Side-chain changes in a minibinder for a bacterial cyclase family protein

The starting design was a 63-residue, three-helix minibinder set against a mostly loop-built surface of a cyclase family protein from Pseudomonadota.

Target sequence: MCDGPNTKGRTGWRGWLDLPSREARRTDAKWIDLTYPFSSSVPRSAMFAAPQFSYFARMPEKPLNITYMETIVHMGTHVDAPRHFYADGPSMDEIPLERLMGEGAVIRLDKSINEEIGVADLAAASPMIEPGDIVAIDTGWSARWGTPEWNQHPYLSLEAARWLVDRKVKLVAVDTATPDLPFDLRSVDFSFPVHCLLLKDGVLISEQVANLRQLAGKRVEFLFCPLSIEGCDGAPARVLARELTM

Starting binder: MKSPLDKLSKEDREVAREAAVIIQNYAGNEGSEEFVEAVRVFNRVTPGFTPEEKQRFMFRFVV

Folding the sequences together gives this model.
Amino acid sequence: MCDGPNTKGRTGWRGWLDLPSREARRTDAKWIDLTYPFSSSVPRSAMFAAPQFSYFARMPEKPLNITYMETIVHMGTHVDAPRHFYADGPSMDEIPLERLMGEGAVIRLDKSINEEIGVADLAAASPMIEPGDIVAIDTGWSARWGTPEWNQHPYLSLEAARWLVDRKVKLVAVDTATPDLPFDLRSVDFSFPVHCLLLKDGVLISEQVANLRQLAGKRVEFLFCPLSIEGCDGAPARVLARELTM
Amino acid sequence: MKSPLDKLSKEDREVAREAAVIIQNYAGNEGSEEFVEAVRVFNRVTPGFTPEEKQRFMFRFVV
Repeated sequence: MCDGPNTKGRTGWRGWLDLPSREARRTDAKWIDLTYPFSSSVPRSAMFAAPQFSYFARMPEKPLNITYMETIVHMGTHVDAPRHFYADGPSMDEIPLERLMGEGAVIRLDKSINEEIGVADLAAASPMIEPGDIVAIDTGWSARWGTPEWNQHPYLSLEAARWLVDRKVKLVAVDTATPDLPFDLRSVDFSFPVHCLLLKDGVLISEQVANLRQLAGKRVEFLFCPLSIEGCDGAPARVLARELTM
Repeated sequence: MKSPLDKLSKEDREVAREAAVIIQNYAGNEGSEEFVEAVRVFNRVTPGFTPEEKQRFMFRFVV
């Protein structure tokens, strides 16, 4: 169970989930960019200041362009480290690369506003979710980016999150704002139970992943490339995948 | 330490919850009548909350 009303730093990170051995498969398929452009207009909770960009130097006044960026790191397409919810969990610079890349599945789950993703959805998914996978869930919510419906997204039940851990999934990627409950469904004591459950065993989370529809139903090779920010709880990421056709 | 929620009636908890949902959904529209009213409502039903307690409540409604 995640942290209750007590605000002391959450501890109890259990280490990286033990994964089966897997031989890499080769593919010549073209890489698909699963990343939203990062901008001052990315969807956000109102409490989070919008990303800020300004010029330290700008052409033609200077011979080059140099940009300052100020942002919360949990915006746009990004990866969460266990440090996001566990004070004793690893930070972005401590994530082993094997947890950020490899074979997995893009599954399509046609869901409505605020609809639950349950164990039955995952167990019946095509392609089948296998131990050691990275799983990206295409709910169709990319179509809602920047609209009011964006925050009324599908979410994982706690049992579905448990299933993913038990299935030995190493990274869960969603095309929604979060895999946890949308705002409308949260109680006043909401504690981010899906985040806490996944991250506790080192199952990584990537949020706001784009362009999944073109890979839906396929096994793919994923590459999640977040900034290796020392000590940090998350980072913007360039996310890529390519089809494994064999 | 007691939860700030123990300071609220069941009815006021739900009003605070609804206000928080509106507030967090209105990023980029913080000048709207809807956002301003939601902030006013939240403050009205949480008069015994410290600023830190209000912030902690609101952080349950971030993504």

The binder's first helix lay along the target's Ala46, Met47, Phe183 and Val188. Its third helix also met Met47 and Val188, while its tail made backbone hydrogen bonds to the target's Ser45 and Arg186. Each mutant was built on the template, meaning the best design so far, and compared with it. All structures and outcomes here were computed, and none was measured.

1. The first mutant changed arginine 56 to lysine and arginine 60 to glutamate in the binder's third helix. Arg56 had no lasting contact, but Arg60 hydrogen-bonded to the target backbone at Asp189 and Phe190. The modelled interface deteriorated sharply, leaving no reliable placement. A negative charge beside Asp189 may have been repelled.

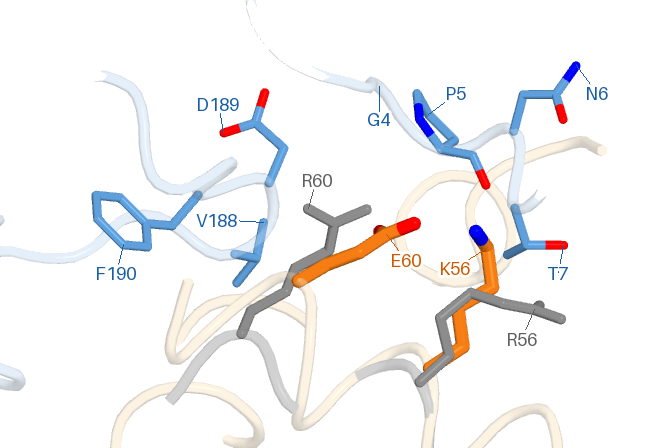
Arginine 60 to glutamate and arginine 56 to lysine, overlaid on the earlier pose, with old side chains gray, new ones orange and target residues, including Asp189 and Phe190, blue. In every panel, a dashed line is a polar contact in that particular model; the description keeps to bonds found in a majority of the models.

2. In the first helix, valine 21 to leucine came with tyrosine 26 to valine. Val21 had rested against the target's Phe183, and Tyr26 had grazed its Ala46. A large deterioration followed, and the binder's position became uncertain. Leucine's different branching or the missing aromatic ring could have disturbed packing.

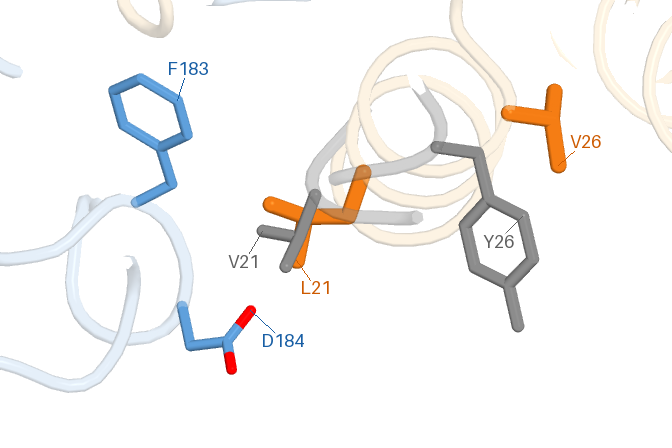
Valine 21 to leucine and tyrosine 26 to valine, with the target's Phe183 and Asp184.

3. Serine 32 to aspartate, in a loop, and glutamate 34 to proline, in the second helix, replaced residues lacking persistent target contacts. The modelled interface deteriorated greatly, with no dependable binding geometry. Contacts did not explain this, though proline may have altered the local backbone.

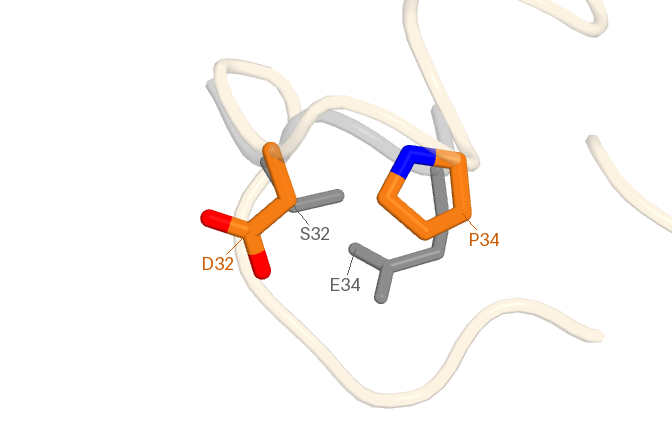
Serine 32 to aspartate and glutamate 34 to proline, with no target residue near enough to draw.

4. Glycine 28 to leucine and glutamate 30 to arginine altered the loop after the first helix. Gly28 had brushed the target's Arg44, with which Glu30 formed a salt bridge. This mutant fared far worse and could not be placed reliably. Reversing the charge plausibly turned attraction into repulsion, though leucine may also have strained the loop.

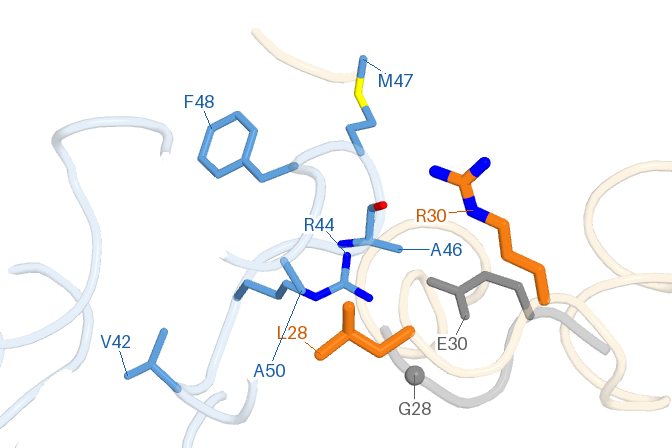
Glutamate 30 to arginine and glycine 28 to leucine, overlaid on the earlier pose near the target's Arg44 and Ala46.

5. Next came methionine 58 to isoleucine and valine 62 to phenylalanine. Met58, in the third helix, had touched the target's Met47, and Val62, in the tail, its Ser45 and Phe48. The predicted deterioration was severe, and no trustworthy arrangement emerged. Perhaps the ring was too bulky, or isoleucine suited the helix poorly.

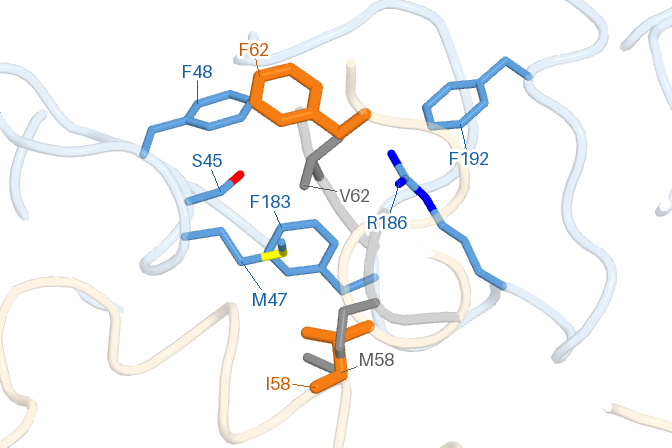
Valine 62 to phenylalanine and methionine 58 to isoleucine, overlaid on the earlier pose beside the target's Ser45, Met47 and Phe48.

6. Arginine 17 to glycine was paired with phenylalanine 57 to methionine. Both helical residues had leaned on the target's Val188, and Arg17 had hydrogen-bonded to its Asp184 backbone. The modelled interface deteriorated markedly. Met57 still reached Val188, but Gly17 scarcely did, the Asp184 bond vanished, and the binder's Gln24 lost hydrogen bonds too. Losing arginine's reach, and perhaps helix stability, probably contributed.

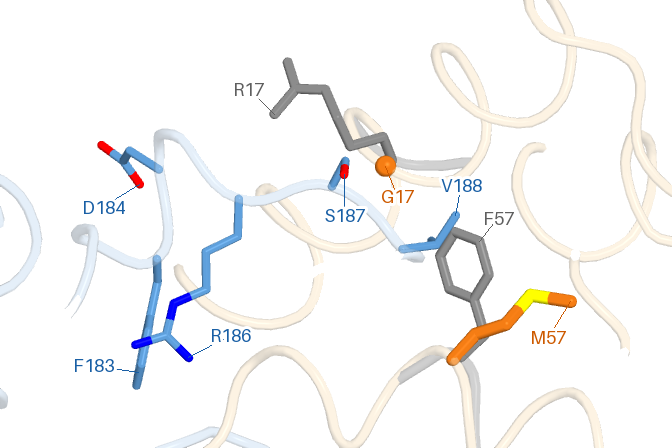
Arginine 17 to glycine and phenylalanine 57 to methionine, near the target's Asp184 and Val188.

7. This mutant combined arginine 13 to methionine with phenylalanine 59 to glycine, at helical positions touching the target's Val188 and Met47, respectively. The result was a steep deterioration. Met13 kept its contact, whereas Gly59 lost Met47 and only skimmed the target's Phe192, suggesting that hydrophobic cover from position 59 mattered.

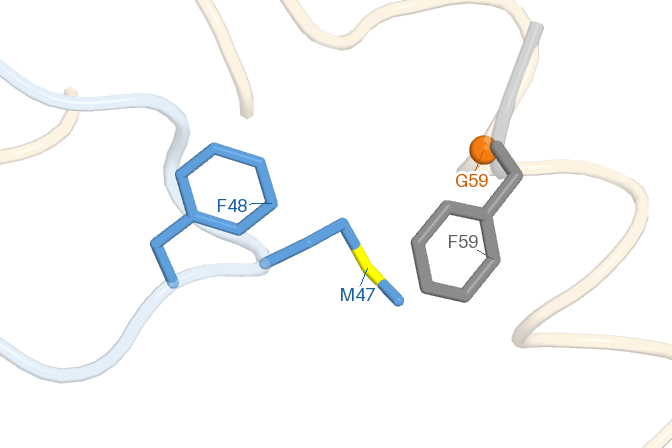
Phenylalanine 59 to glycine, beside the target's Met47 and Phe48.

8. Arginine 17 to isoleucine accompanied valine 63 to glycine. Arg17 had engaged the target's Asp184, Ser187 and Val188, while the terminal Val63 had nestled among its Ala177, Thr178 and Phe183. The modelled interface deteriorated heavily, and placement became unreliable. Losing either arginine's hydrogen bond or the terminal packing could have been responsible.

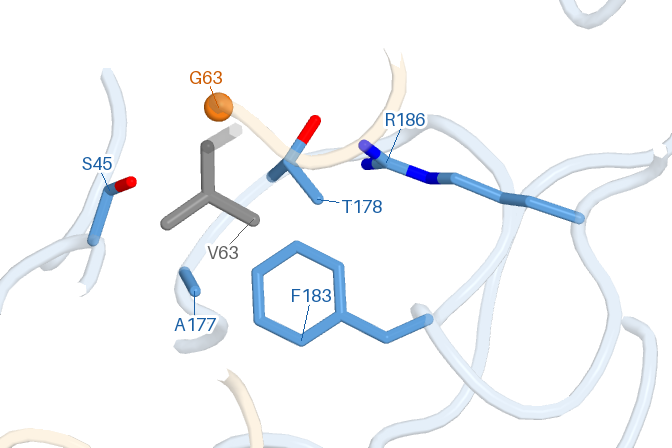
Valine 63 to glycine, among the target's Ala177, Thr178 and Phe183.

9. The substitutions here were arginine 13 to histidine and glutamine 55 to glutamate. Arg13 had lain against the target's Val188, and Gln55 had faintly touched its Met47. The prediction was far poorer, without a settled binding mode. Such modest contacts offered no clear explanation.

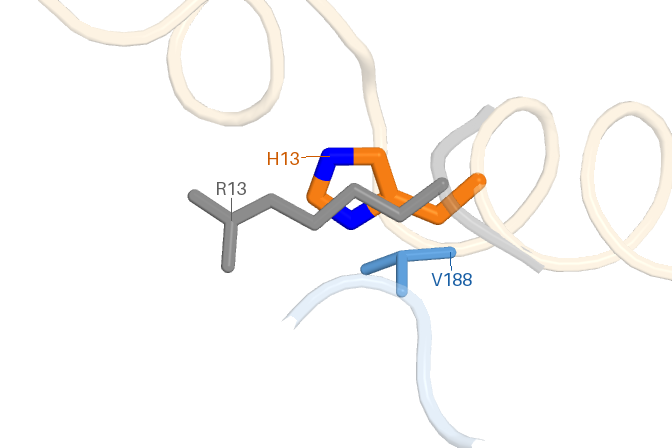
Arginine 13 to histidine, next to the target's Val188.

10. In the third helix, phenylalanine 57 to tyrosine joined phenylalanine 59 to alanine. The original rings had covered the target's Val188 and Met47, respectively. The modelled interface deteriorated badly, leaving the binder's orientation in doubt. Alanine was probably too short, and tyrosine's hydroxyl may have fitted poorly in nonpolar surroundings.

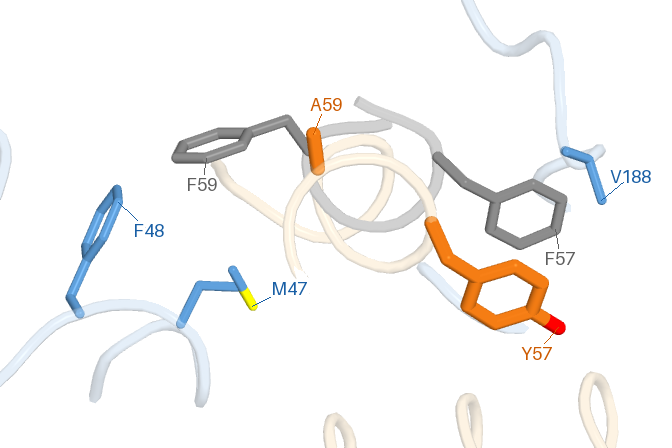
Phenylalanine 59 to alanine and phenylalanine 57 to tyrosine, with the target's Met47, Phe48 and Val188.

11. Valine 21 to isoleucine and valine 63 to asparagine replaced residues that both touched the target's Phe183. The modelled interface improved, and both entered the template. Ile21 stayed against Phe183, while Asn63 kept valine's contacts and added a hydrogen bond to the target's Arg186, although the binder's Arg60 lost its bond to the target's Asp189. The gain could have come from the amide or from isoleucine, which adds bulk while retaining valine's branching.

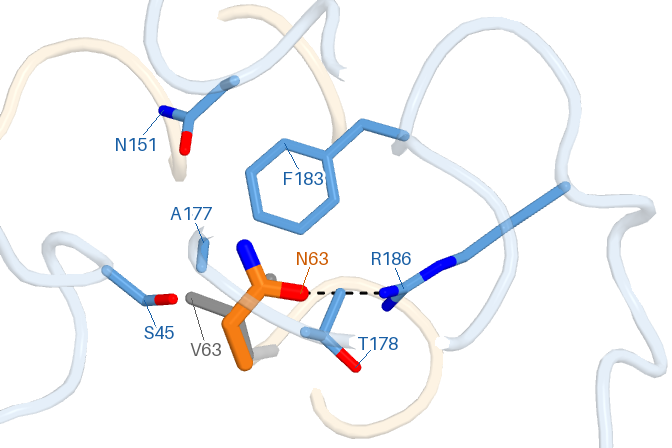
Valine 63 to asparagine, near the target's Ser45, Phe183 and Arg186.

12. Glutamate 18 to glutamine and asparagine 25 to arginine changed the first helix. Glu18 had no regular partner, whereas Asn25 hydrogen-bonded to the target's Asn151 and touched its Phe183. The modelled interface deteriorated. Arg25 traded those contacts for a salt bridge to the target's Asp184, and the binder's Gln24 lost bonds to the target's Ala46 and Met47. The new charge pair apparently did not repay these losses.

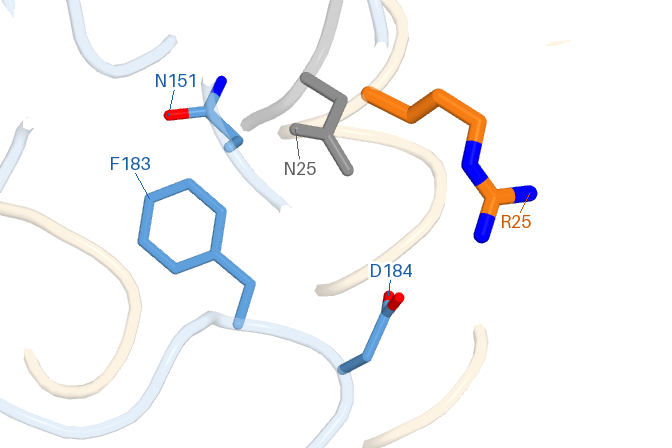
Asparagine 25 to arginine, with the target's Asn151, Phe183 and Asp184.

13. Glycine 48 to proline, in a loop, came with glutamine 55 to methionine, in the third helix. Neither position consistently touched the target in this template. The modelled interface was essentially unchanged, and neither substitution was kept. Met55 reached the target's Met47, but the binder's Arg60 stopped resting against the target's Phe190, possibly cancelling any benefit.

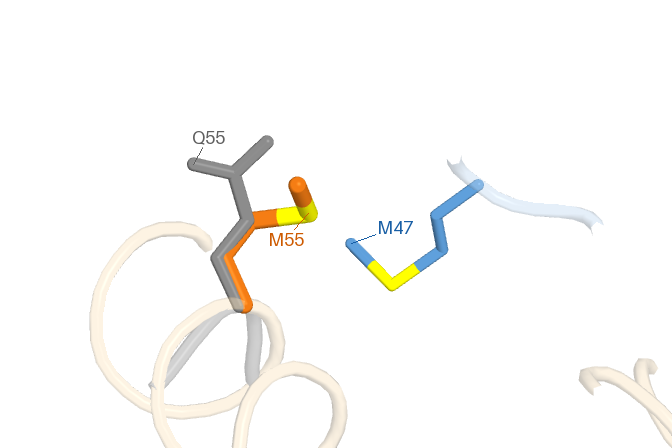
Glutamine 55 to methionine, beside the target's Met47.

14. Arginine 13 to glutamine was combined with phenylalanine 59 to leucine. Arg13 by now only grazed the target's Val188, while Phe59 covered its Met47. An improvement followed, and this mutant became the template. Gln13 settled against Val188, Leu59 retained Met47, and the binder's Arg60 regained its bond to the target's Asp189 while losing packing against Phe190. Leucine seemingly supplied the hydrophobic bulk that glycine and alanine lacked, though either substitution could have produced the gain.

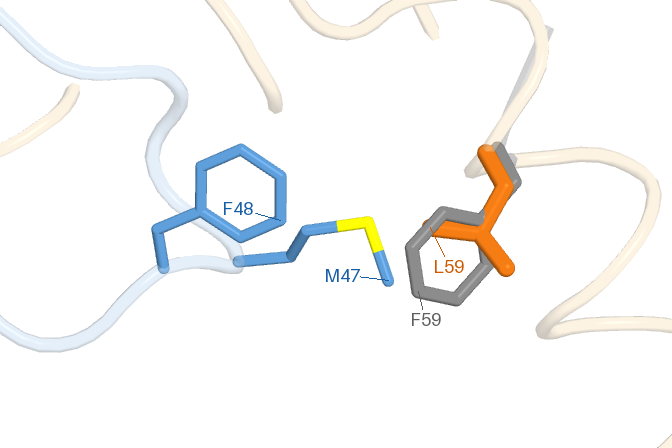
Phenylalanine 59 to leucine, beside the target's Met47 and Phe48.

15. Proline 4 to tyrosine and asparagine 63 to tyrosine altered opposite ends of the binder. Pro4 made no sustained contact; Asn63 hydrogen-bonded to the target's Ser45, Asn151 and Arg186. The modelled interface improved, so both were carried forward. Tyr63 gave up the Arg186 bond and Thr178 contact, but bonded to the target's Trp150 and lay against its Arg44, Asn151, Ala177 and Phe183. A ring with a polar tip plausibly suited this mixed surface, although Tyr4, still without a partner, could have acted indirectly.

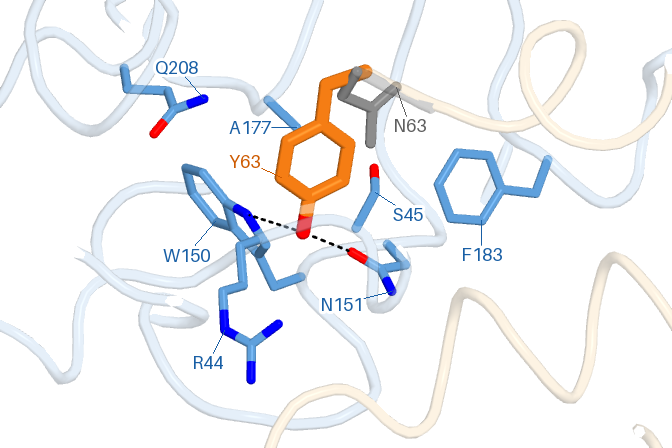
Asparagine 63 to tyrosine, among the target's Arg44, Trp150, Asn151 and Phe183.

16. Glycine 28 to alanine was paired with phenylalanine 57 to glutamate. Gly28 had lightly touched the target's Arg44, and Phe57 had rested on its Val188. The modelled interface deteriorated drastically, with no credible placement. A charge against nonpolar Val188 was probably costly, and the loop may have needed glycine's flexibility.

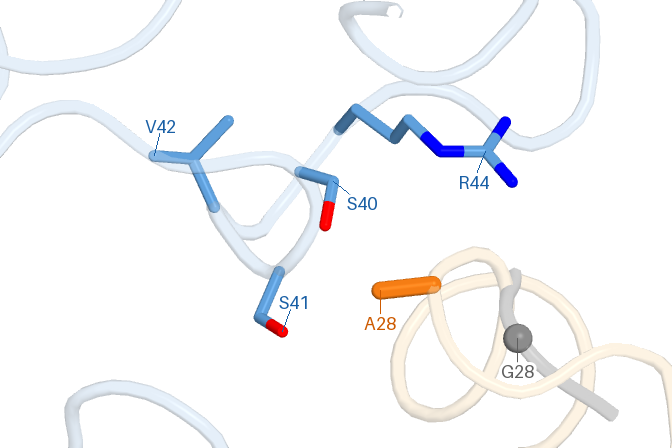
Glycine 28 to alanine, near the target's Val42 and Arg44.

The best design was mutant 15, carrying Tyr4, Gln13, Ile21, Leu59 and Tyr63. Its interface was predicted with confidence and was greatly improved over the start.

Final binder: MKSYLDKLSKEDQEVAREAAIIIQNYAGNEGSEEFVEAVRVFNRVTPGFTPEEKQRFMLRFVY

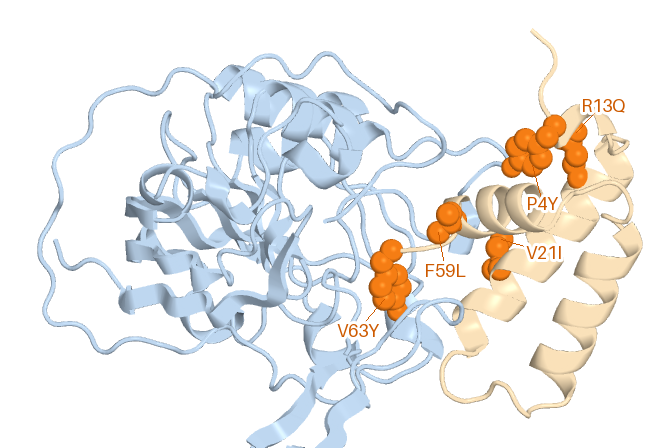
The whole final complex, with the target pale blue, the binder pale orange and side chains differing from the start as orange spheres.

For this target, the predictions favored hydrophobic cover from binder Ile21 over the target's Phe183, Leu5 and Phe57 over its Val188, and Met58, Leu59 and Val62 around its Met47, with binder Gln13 also reaching Val188. They favored polar binder residues around these patches: Arg17, Gln24 and Arg60 bonding to target backbone, Asn25 to the target's Asn151, Glu30 pairing with its Arg44, and Tyr63 reaching its Trp150 and Asn151. Because substitutions came in pairs, individual blame remained tentative, but the predictions disfavored acids at binder positions 57 and 60, arginine at 25 or 30, tiny residues at 17, 59 or 63, a bulky ring at 62, and replacing Gly28.